Mutations in a helical minibinder against a bacterial metallopeptidase domain-containing protein

The starting design is a 74-residue minibinder that lays the second and third of its three helices against a bacterial metallopeptidase domain-containing protein. The target sequence used here may represent a single domain of that protein.

Target sequence: MAPPVDPPAFVNIGGKRIPVVVVDAMPGRLAEYDPEKRKIKILRELLQDKQVFRDTLVHEVIHCALDLAGISFNTSGVLSEKIEEQVVTAVETLAAPAIIRVWRI

Starting design: QLSPEELAAAKEEYERRFLRAVEEIRAQGGSLSEIYRAYRSLRREIRRMADPEAAEALLSHLTDTFLAVVRALQ

A model of the two together, with the target as the first chain:
Amino acid sequence: MAPPVDPPAFVNIGGKRIPVVVVDAMPGRLAEYDPEKRKIKILRELLQDKQVFRDTLVHEVIHCALDLAGISFNTSGVLSEKIEEQVVTAVETLAAPAIIRVWRI
Amino acid sequence: QLSPEELAAAKEEYERRFLRAVEEIRAQGGSLSEIYRAYRSLRREIRRMADPEAAEALLSHLTDTFLAVVRALQ
């Protein structure tokens, strides 16, 4: 039995400290980025598995980055909701592992 | 665009496909990570749908099903 993930209290995104808040309930979602309060919420159940937690947190970090850049669906409507989710998923699944590896050089 | 009846049937179909995948993964001694990847595969399929309101409803149902499985494995 692996110990639960100890989540960071904040992540630094674009020079801003973005709180990471663990919640006990979130209808229909595992996590979300709240652009009005600039915080990331993640369900407590996700702390059971480091890979699930990491992938989910990365997904929300990318949403936050798009919000801070002023192009998020919820911020300016430059991206549609569907296109934004496709972009976030692509960056998370295709690019983030490579970025992490490159950054460690 | 899906009728209410078509939406309900689609919810049941995605739920059945997901639970079948969970059963197969558990039978092979698979981990929560493998169950999560099965969930994500179906989530990706749903997100490609043209009807955004139907996709959101299906995603919400699939996500609740995933969480129910996670809680049952506790």

On helix 2 of the binder, Leu32 and Ser33 meet target Asp49, while Tyr36 and Tyr39 rest on target Val52 and Leu30, respectively. Binder Arg40 forms salt bridges with target Asp55 and Glu92, and binder Arg47 with target Glu85. On helix 3, Glu56 pairs with target Arg29, Thr63 lies along the target loop from Gly28 to Leu30, and Phe66 and Leu67 cover target Leu30. Binder Val70 and Arg71 meet target Glu45, and the terminal Gln74 touches target Gln48.

All structures are predicted, and each effect reflects a computed assessment of the interface, not a measurement. Every candidate is made from and compared with the best design so far, called the incumbent.

The first candidate combines Ser33Asp and His61Leu, and its predicted effect is negative. Ser33 hydrogen-bonds to target Asp49, whereas His61 on helix 3 has no consistent partner. The candidate cannot be placed reliably on the target, so its contacts are unknown. Repulsion between the new aspartate and target Asp49 is plausible, although the two mutations are not separated.

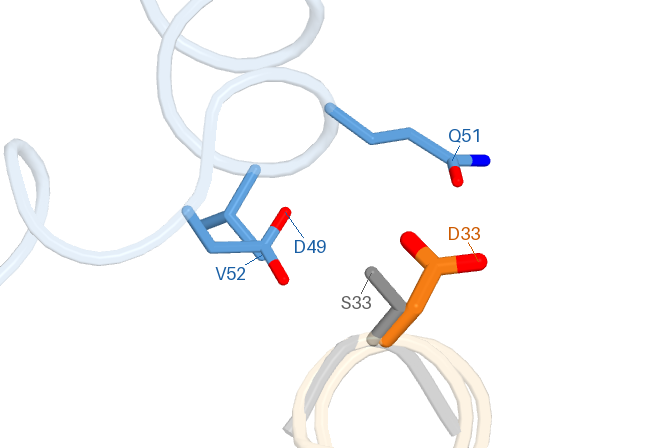
Ser33Asp is laid onto the earlier design's pose near target Asp49, Gln51 and Val52, with the old side chain gray, the new one orange and target residues blue. Dashes in these pictures mark polar contacts in a single prediction; the discussion ignores those that don't recur across predictions.

With Arg47Thr and Phe66Ala, predicted binding is reduced. Threonine cannot reproduce the salt bridge from Arg47 to target Glu85, and alanine lacks the ring that Phe66 sets against target Leu30. Either loss could matter, but no dependable pose emerges to show what replaces these contacts.

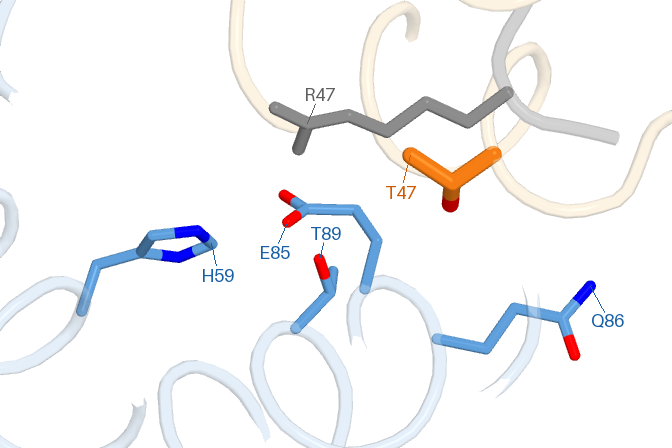
Arg47Thr is shown with target His59, Glu85, Gln86 and Thr89.

Tyr39Phe and Arg48Glu, both on helix 2, leave predicted binding essentially unchanged. Phenylalanine rests on target Leu30 as tyrosine does, which suggests that the hydroxyl is dispensable. Position 48 has no lasting contact with either charge. The starting design remains the incumbent.

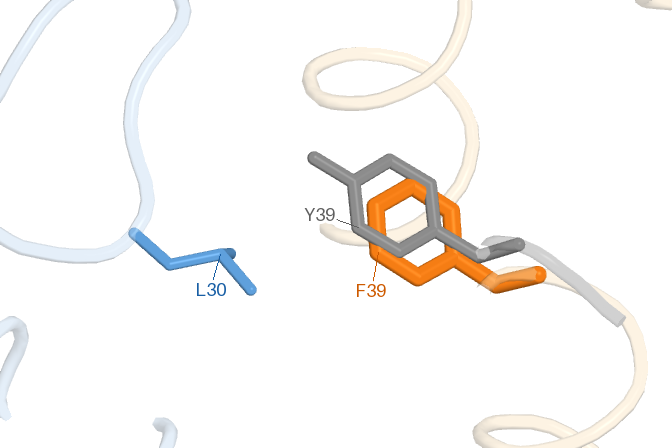
Tyr39Phe is shown beside target Leu30.

Ser60His, alone on helix 3, has a neutral predicted effect. Serine only grazes target Gly28, and the larger histidine lies against it more fully. This added contact brings no evident benefit, and the mutation is not kept.

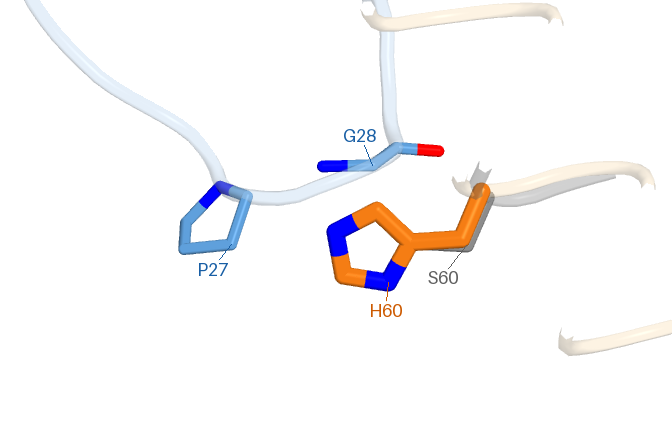
Ser60His is shown with target Pro27 and Gly28.

The Val70Phe candidate is predicted to bind far better. Near the end of helix 3, valine reaches only target Glu45, whereas phenylalanine also reaches Leu46, Gln48, Asp49 and Val52. The ring probably fills a partly hydrophobic recess that valine is too short to occupy. The pose shifts as well: binder Ser33 gains contact with target Gln51 and a hydrogen bond to Asp55, and binder Tyr36 meets target Leu30. Binder Thr63 and Arg71 lose their packing against target Leu30 and Glu45, respectively. The gain belongs to this single mutation, though some may come through the shift, and the candidate becomes the incumbent.

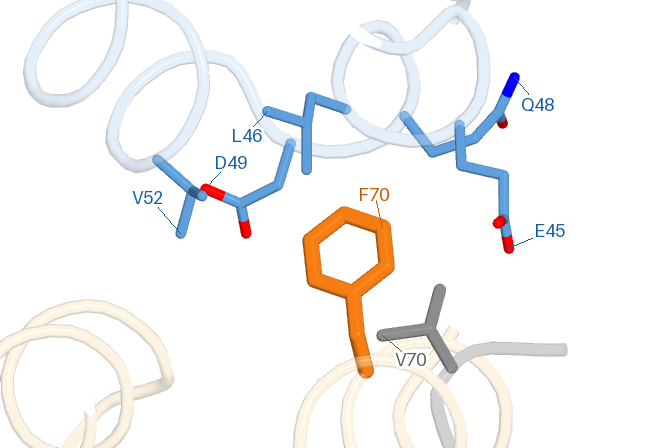
Val70Phe is shown among target Glu45, Leu46, Gln48, Asp49 and Val52.

Arg48Asp together with Gln74Trp is expected to hurt greatly. Arg48 brushes target Lys82, while aspartate makes no persistent contact. At the binder's terminus, tryptophan lies against target Gln48 just as glutamine does. These small differences do not explain so large a decline.

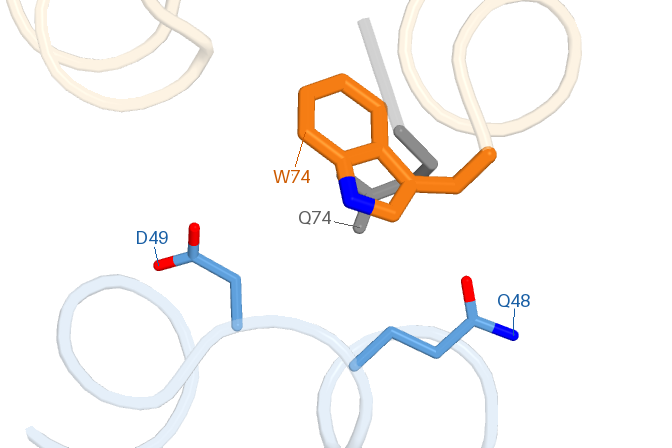
Gln74Trp is shown with target Gln48 and Asp49.

For Tyr39Ile with Ser60Glu, the predicted effect is strongly negative. Isoleucine loses the contact with target Leu30 that both tyrosine and phenylalanine make, suggesting that position 39 needs the reach of a ring. Glutamate presses on target Gly28 more than serine does and may pay a price for confining its charge there. Elsewhere, binder Tyr36 switches its hydrogen bond from target Glu92 to Thr56, and binder Arg40 loses the salt bridge it makes to target Glu85 in the incumbent. Renewed packing by binder Thr63 and Arg71 does not compensate.

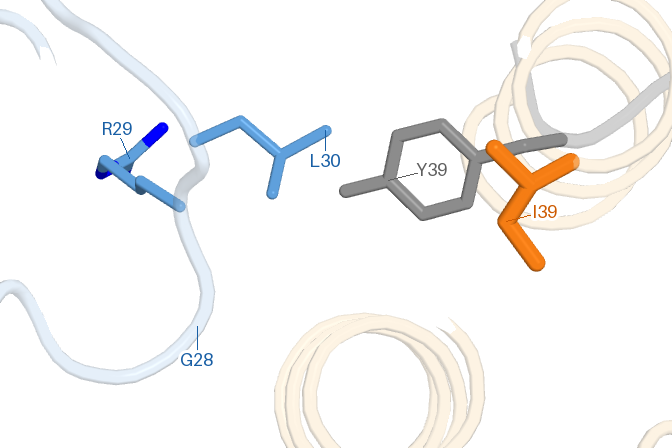
Tyr39Ile is shown with target Gly28, Arg29 and Leu30.

Predicted binding is sharply reduced by Arg40Asn and Arg44Lys on helix 2. Arg40 lies against target His59, hydrogen-bonds to it and pairs with target Glu85; the short, neutral asparagine merely skims target Glu92. Lysine at 44 preserves the contact with target Thr89. Position 40 is therefore the likelier cause, although binder Arg43 also loses a hydrogen bond to the backbone of target Gly28.

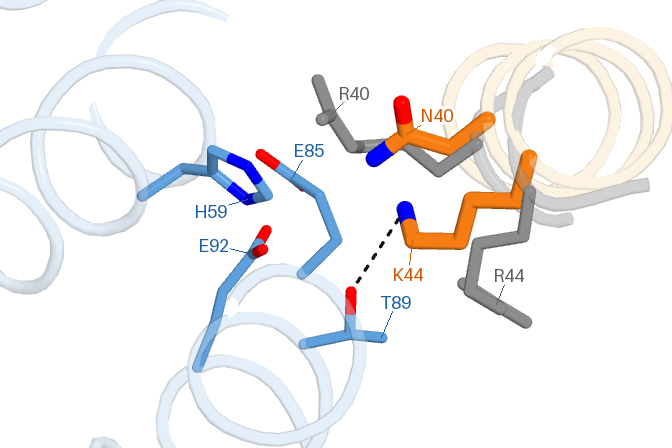
Arg40Asn and Arg44Lys are shown with target His59, Glu85, Thr89 and Glu92.

Tyr36Leu with Glu56Gln improves predicted binding. Tyr36 sits against target Leu30, Val52 and Asp55 and hydrogen-bonds to Glu92, whereas leucine lightly touches target Leu30, Val52, Asp55 and Thr56. Binder Glu56 has no regular partner in the incumbent, and glutamine just reaches target Pro27 and Gly28. Binder Arg71 regains packing against target Glu45, but binder Arg40, Arg44 and Arg47 give up contacts with target Glu85 or Thr89. The contacts offer no clear explanation, though removing a negative charge may suit this acid-rich site. Both mutations are carried forward.

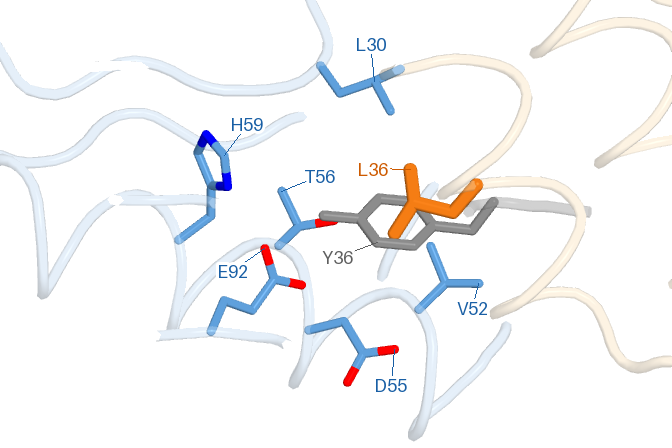
Tyr36Leu is shown with target Leu30, Val52, Asp55, Thr56, His59 and Glu92.

A candidate bearing Arg43Tyr and Arg47Tyr on helix 2 is predicted to bind worse. Arg43 hydrogen-bonds to the backbone of target Gly28, despite lying against the like-charged Arg29, and Arg47 now forms a salt bridge with target Glu81. Tyr43 instead rests on target Glu85, while Tyr47 hydrogen-bonds to target Glu81 and lies across Glu81, Lys82 and Glu85. The new packing apparently cannot make up for the lost backbone bond and charge pairing.

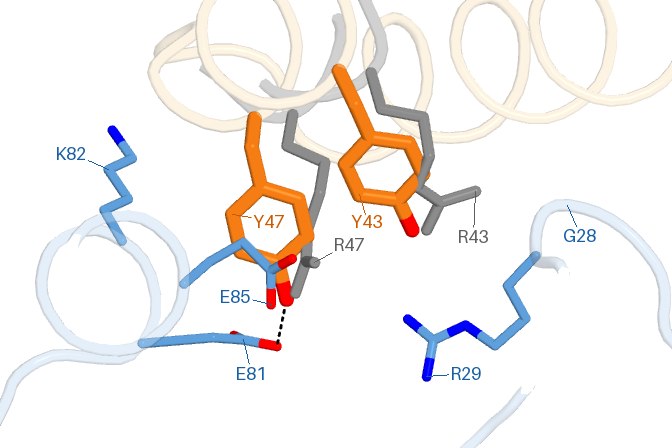
Arg43Tyr and Arg47Tyr are shown with target Gly28, Arg29, Glu81, Lys82 and Glu85.

Leu32His and Leu67Trp have a large negative predicted effect. Leu32 on helix 2 contacts target Asp49 and Val52, and Leu67 on helix 3 fits against target Leu30 and Leu43. The candidate has no trustworthy pose. Histidine may be too polar for the first site, or tryptophan too bulky for the second.

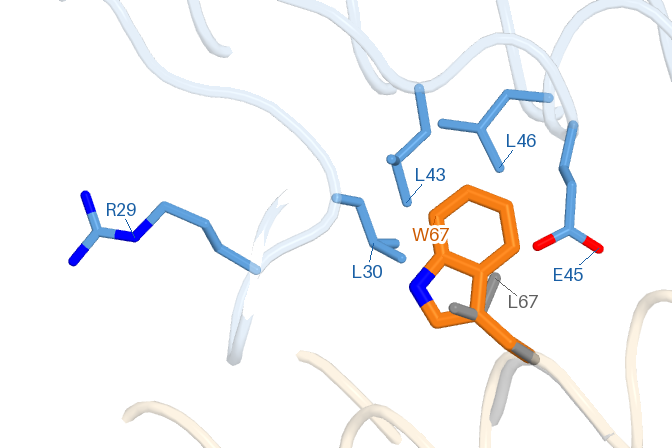
Leu67Trp is laid onto the earlier design's pose near target Arg29, Leu30, Leu43, Glu45 and Leu46.

Combining Arg43Glu with Thr63Ala is expected to hurt severely. Both original side chains hydrogen-bond to the backbone of target Gly28 and lie against Arg29. Alanine retains only packing with Gly28, and glutamate brings its negative charge close to target Glu85. Binder Arg71 also loses packing against target Glu45. A looser hold on the loop and charge repulsion could both contribute.

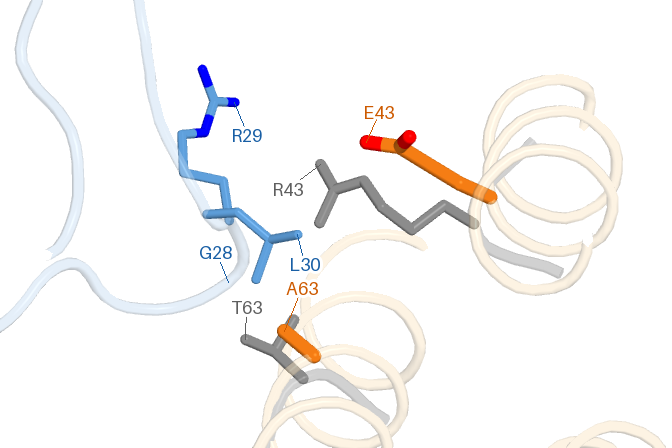
Thr63Ala and Arg43Glu are shown with target Gly28, Arg29 and Leu30.

Val22Ala with Leu36Ala reduces predicted binding. Position 22, on helix 1, has no stable target contact before or after, while alanine at 36 keeps only leucine's faint touch on target Val52. Binder Leu32 loses its own contact with Val52, and binder Ser33 and Arg40 change contacts too. The smaller residue at 36 may leave the interface underfilled, though Val22Ala could also affect the binder's fold.

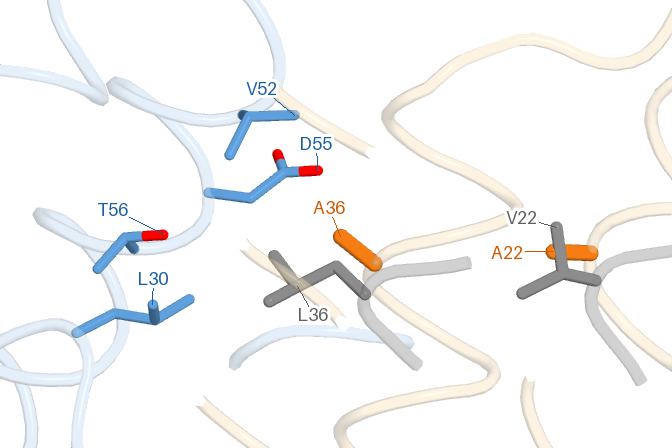
Leu36Ala and Val22Ala are shown with target Leu30, Val52, Asp55 and Thr56.

The predicted effect of Tyr39Trp with Ser60Ile is positive. Tryptophan maintains the contact with target Leu30 using a broader ring, and isoleucine rests on target Pro27, where serine only grazed Gly28. Both plausibly present more nonpolar surface to the same target loop, but neither can be credited alone. This candidate becomes the incumbent.

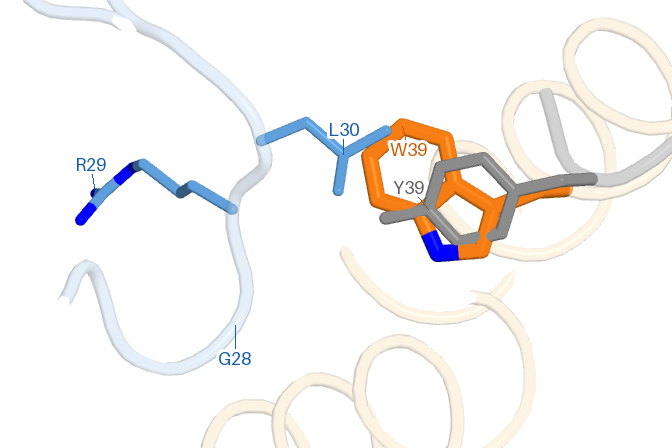
Tyr39Trp is shown with target Gly28, Arg29 and Leu30.

Leu36Ala, now paired with Ala50Pro, is expected to hurt. Alanine keeps none of leucine's light contacts, and binder Leu32 again loses target Val52. Position 50 lies in a binder loop and does not engage the target in either form, although proline could alter the backbone. The decline in both Leu36Ala candidates suggests that leucine contributes more than its faint contacts imply.

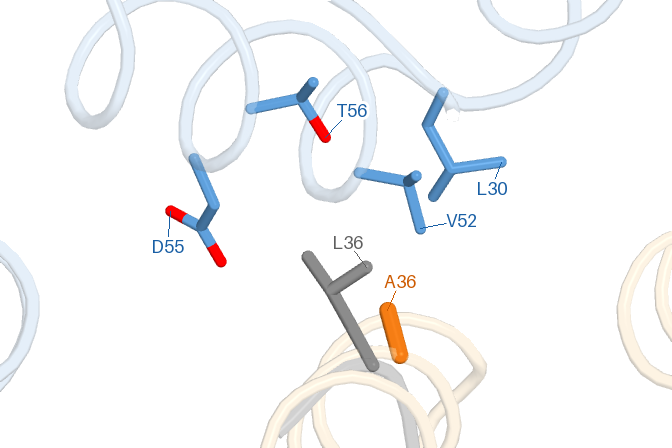
Leu36Ala is shown with target Leu30, Val52, Asp55 and Thr56.

With Ile60Phe alone, the design is predicted to bind worse. Phenylalanine retains isoleucine's contact with target Pro27 and adds Gly28, so lost contact is not the explanation. A compact aliphatic side chain may fit this loop better than a ring, consistent with the lack of benefit from histidine. Isoleucine is retained.

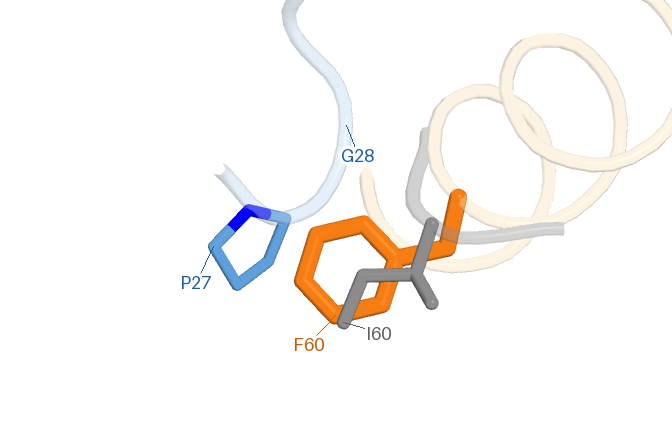
Ile60Phe is shown with target Pro27 and Gly28.

The best design overall carries Tyr36Leu, Tyr39Trp, Glu56Gln, Ser60Ile and Val70Phe. It is predicted to bind far better than the starting design, and its interface is modelled with confidence.

Final design: QLSPEELAAAKEEYERRFLRAVEEIRAQGGSLSEILRAWRSLRREIRRMADPEAAQALLIHLTDTFLAVFRALQ

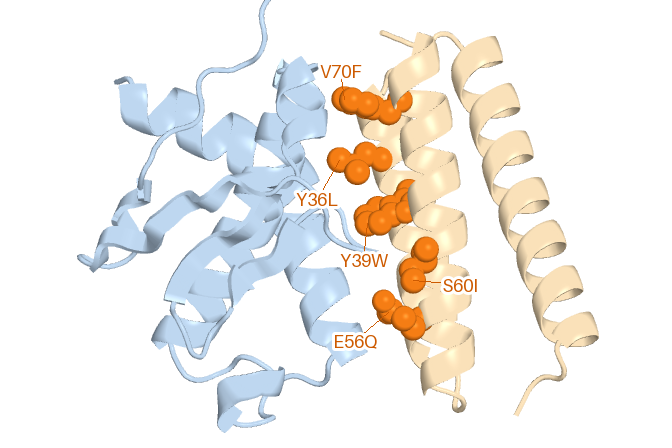
The final complex is shown with the target pale blue, the binder pale orange and the side chains that differ from the start as orange spheres.

The predictions favor a binder that covers the target's nonpolar patches and offers positive charge to its acidic helices. The clearest preference is for phenylalanine at binder position 70, against the target stretch from Glu45 to Val52. Most other preferences rest on paired mutations and are less certain. Around target Pro27 to Leu30, they are for an aromatic residue at binder position 39, isoleucine at 60, phenylalanine at 66, leucine at 67, and threonine at 63 to hydrogen-bond with the loop backbone. On helix 2, they are for leucines at 32 and 36 near target Val52, a small neutral hydrogen-bonding residue at 33, and arginines at 40, 43 and 47, with 40 reaching target His59 and 47 pairing with target Glu81. The predictions argue against acidic residues at binder positions 33 and 43, shortened side chains at 36, 39, 40, 63 and 66, and oversized rings at 60 and possibly 67.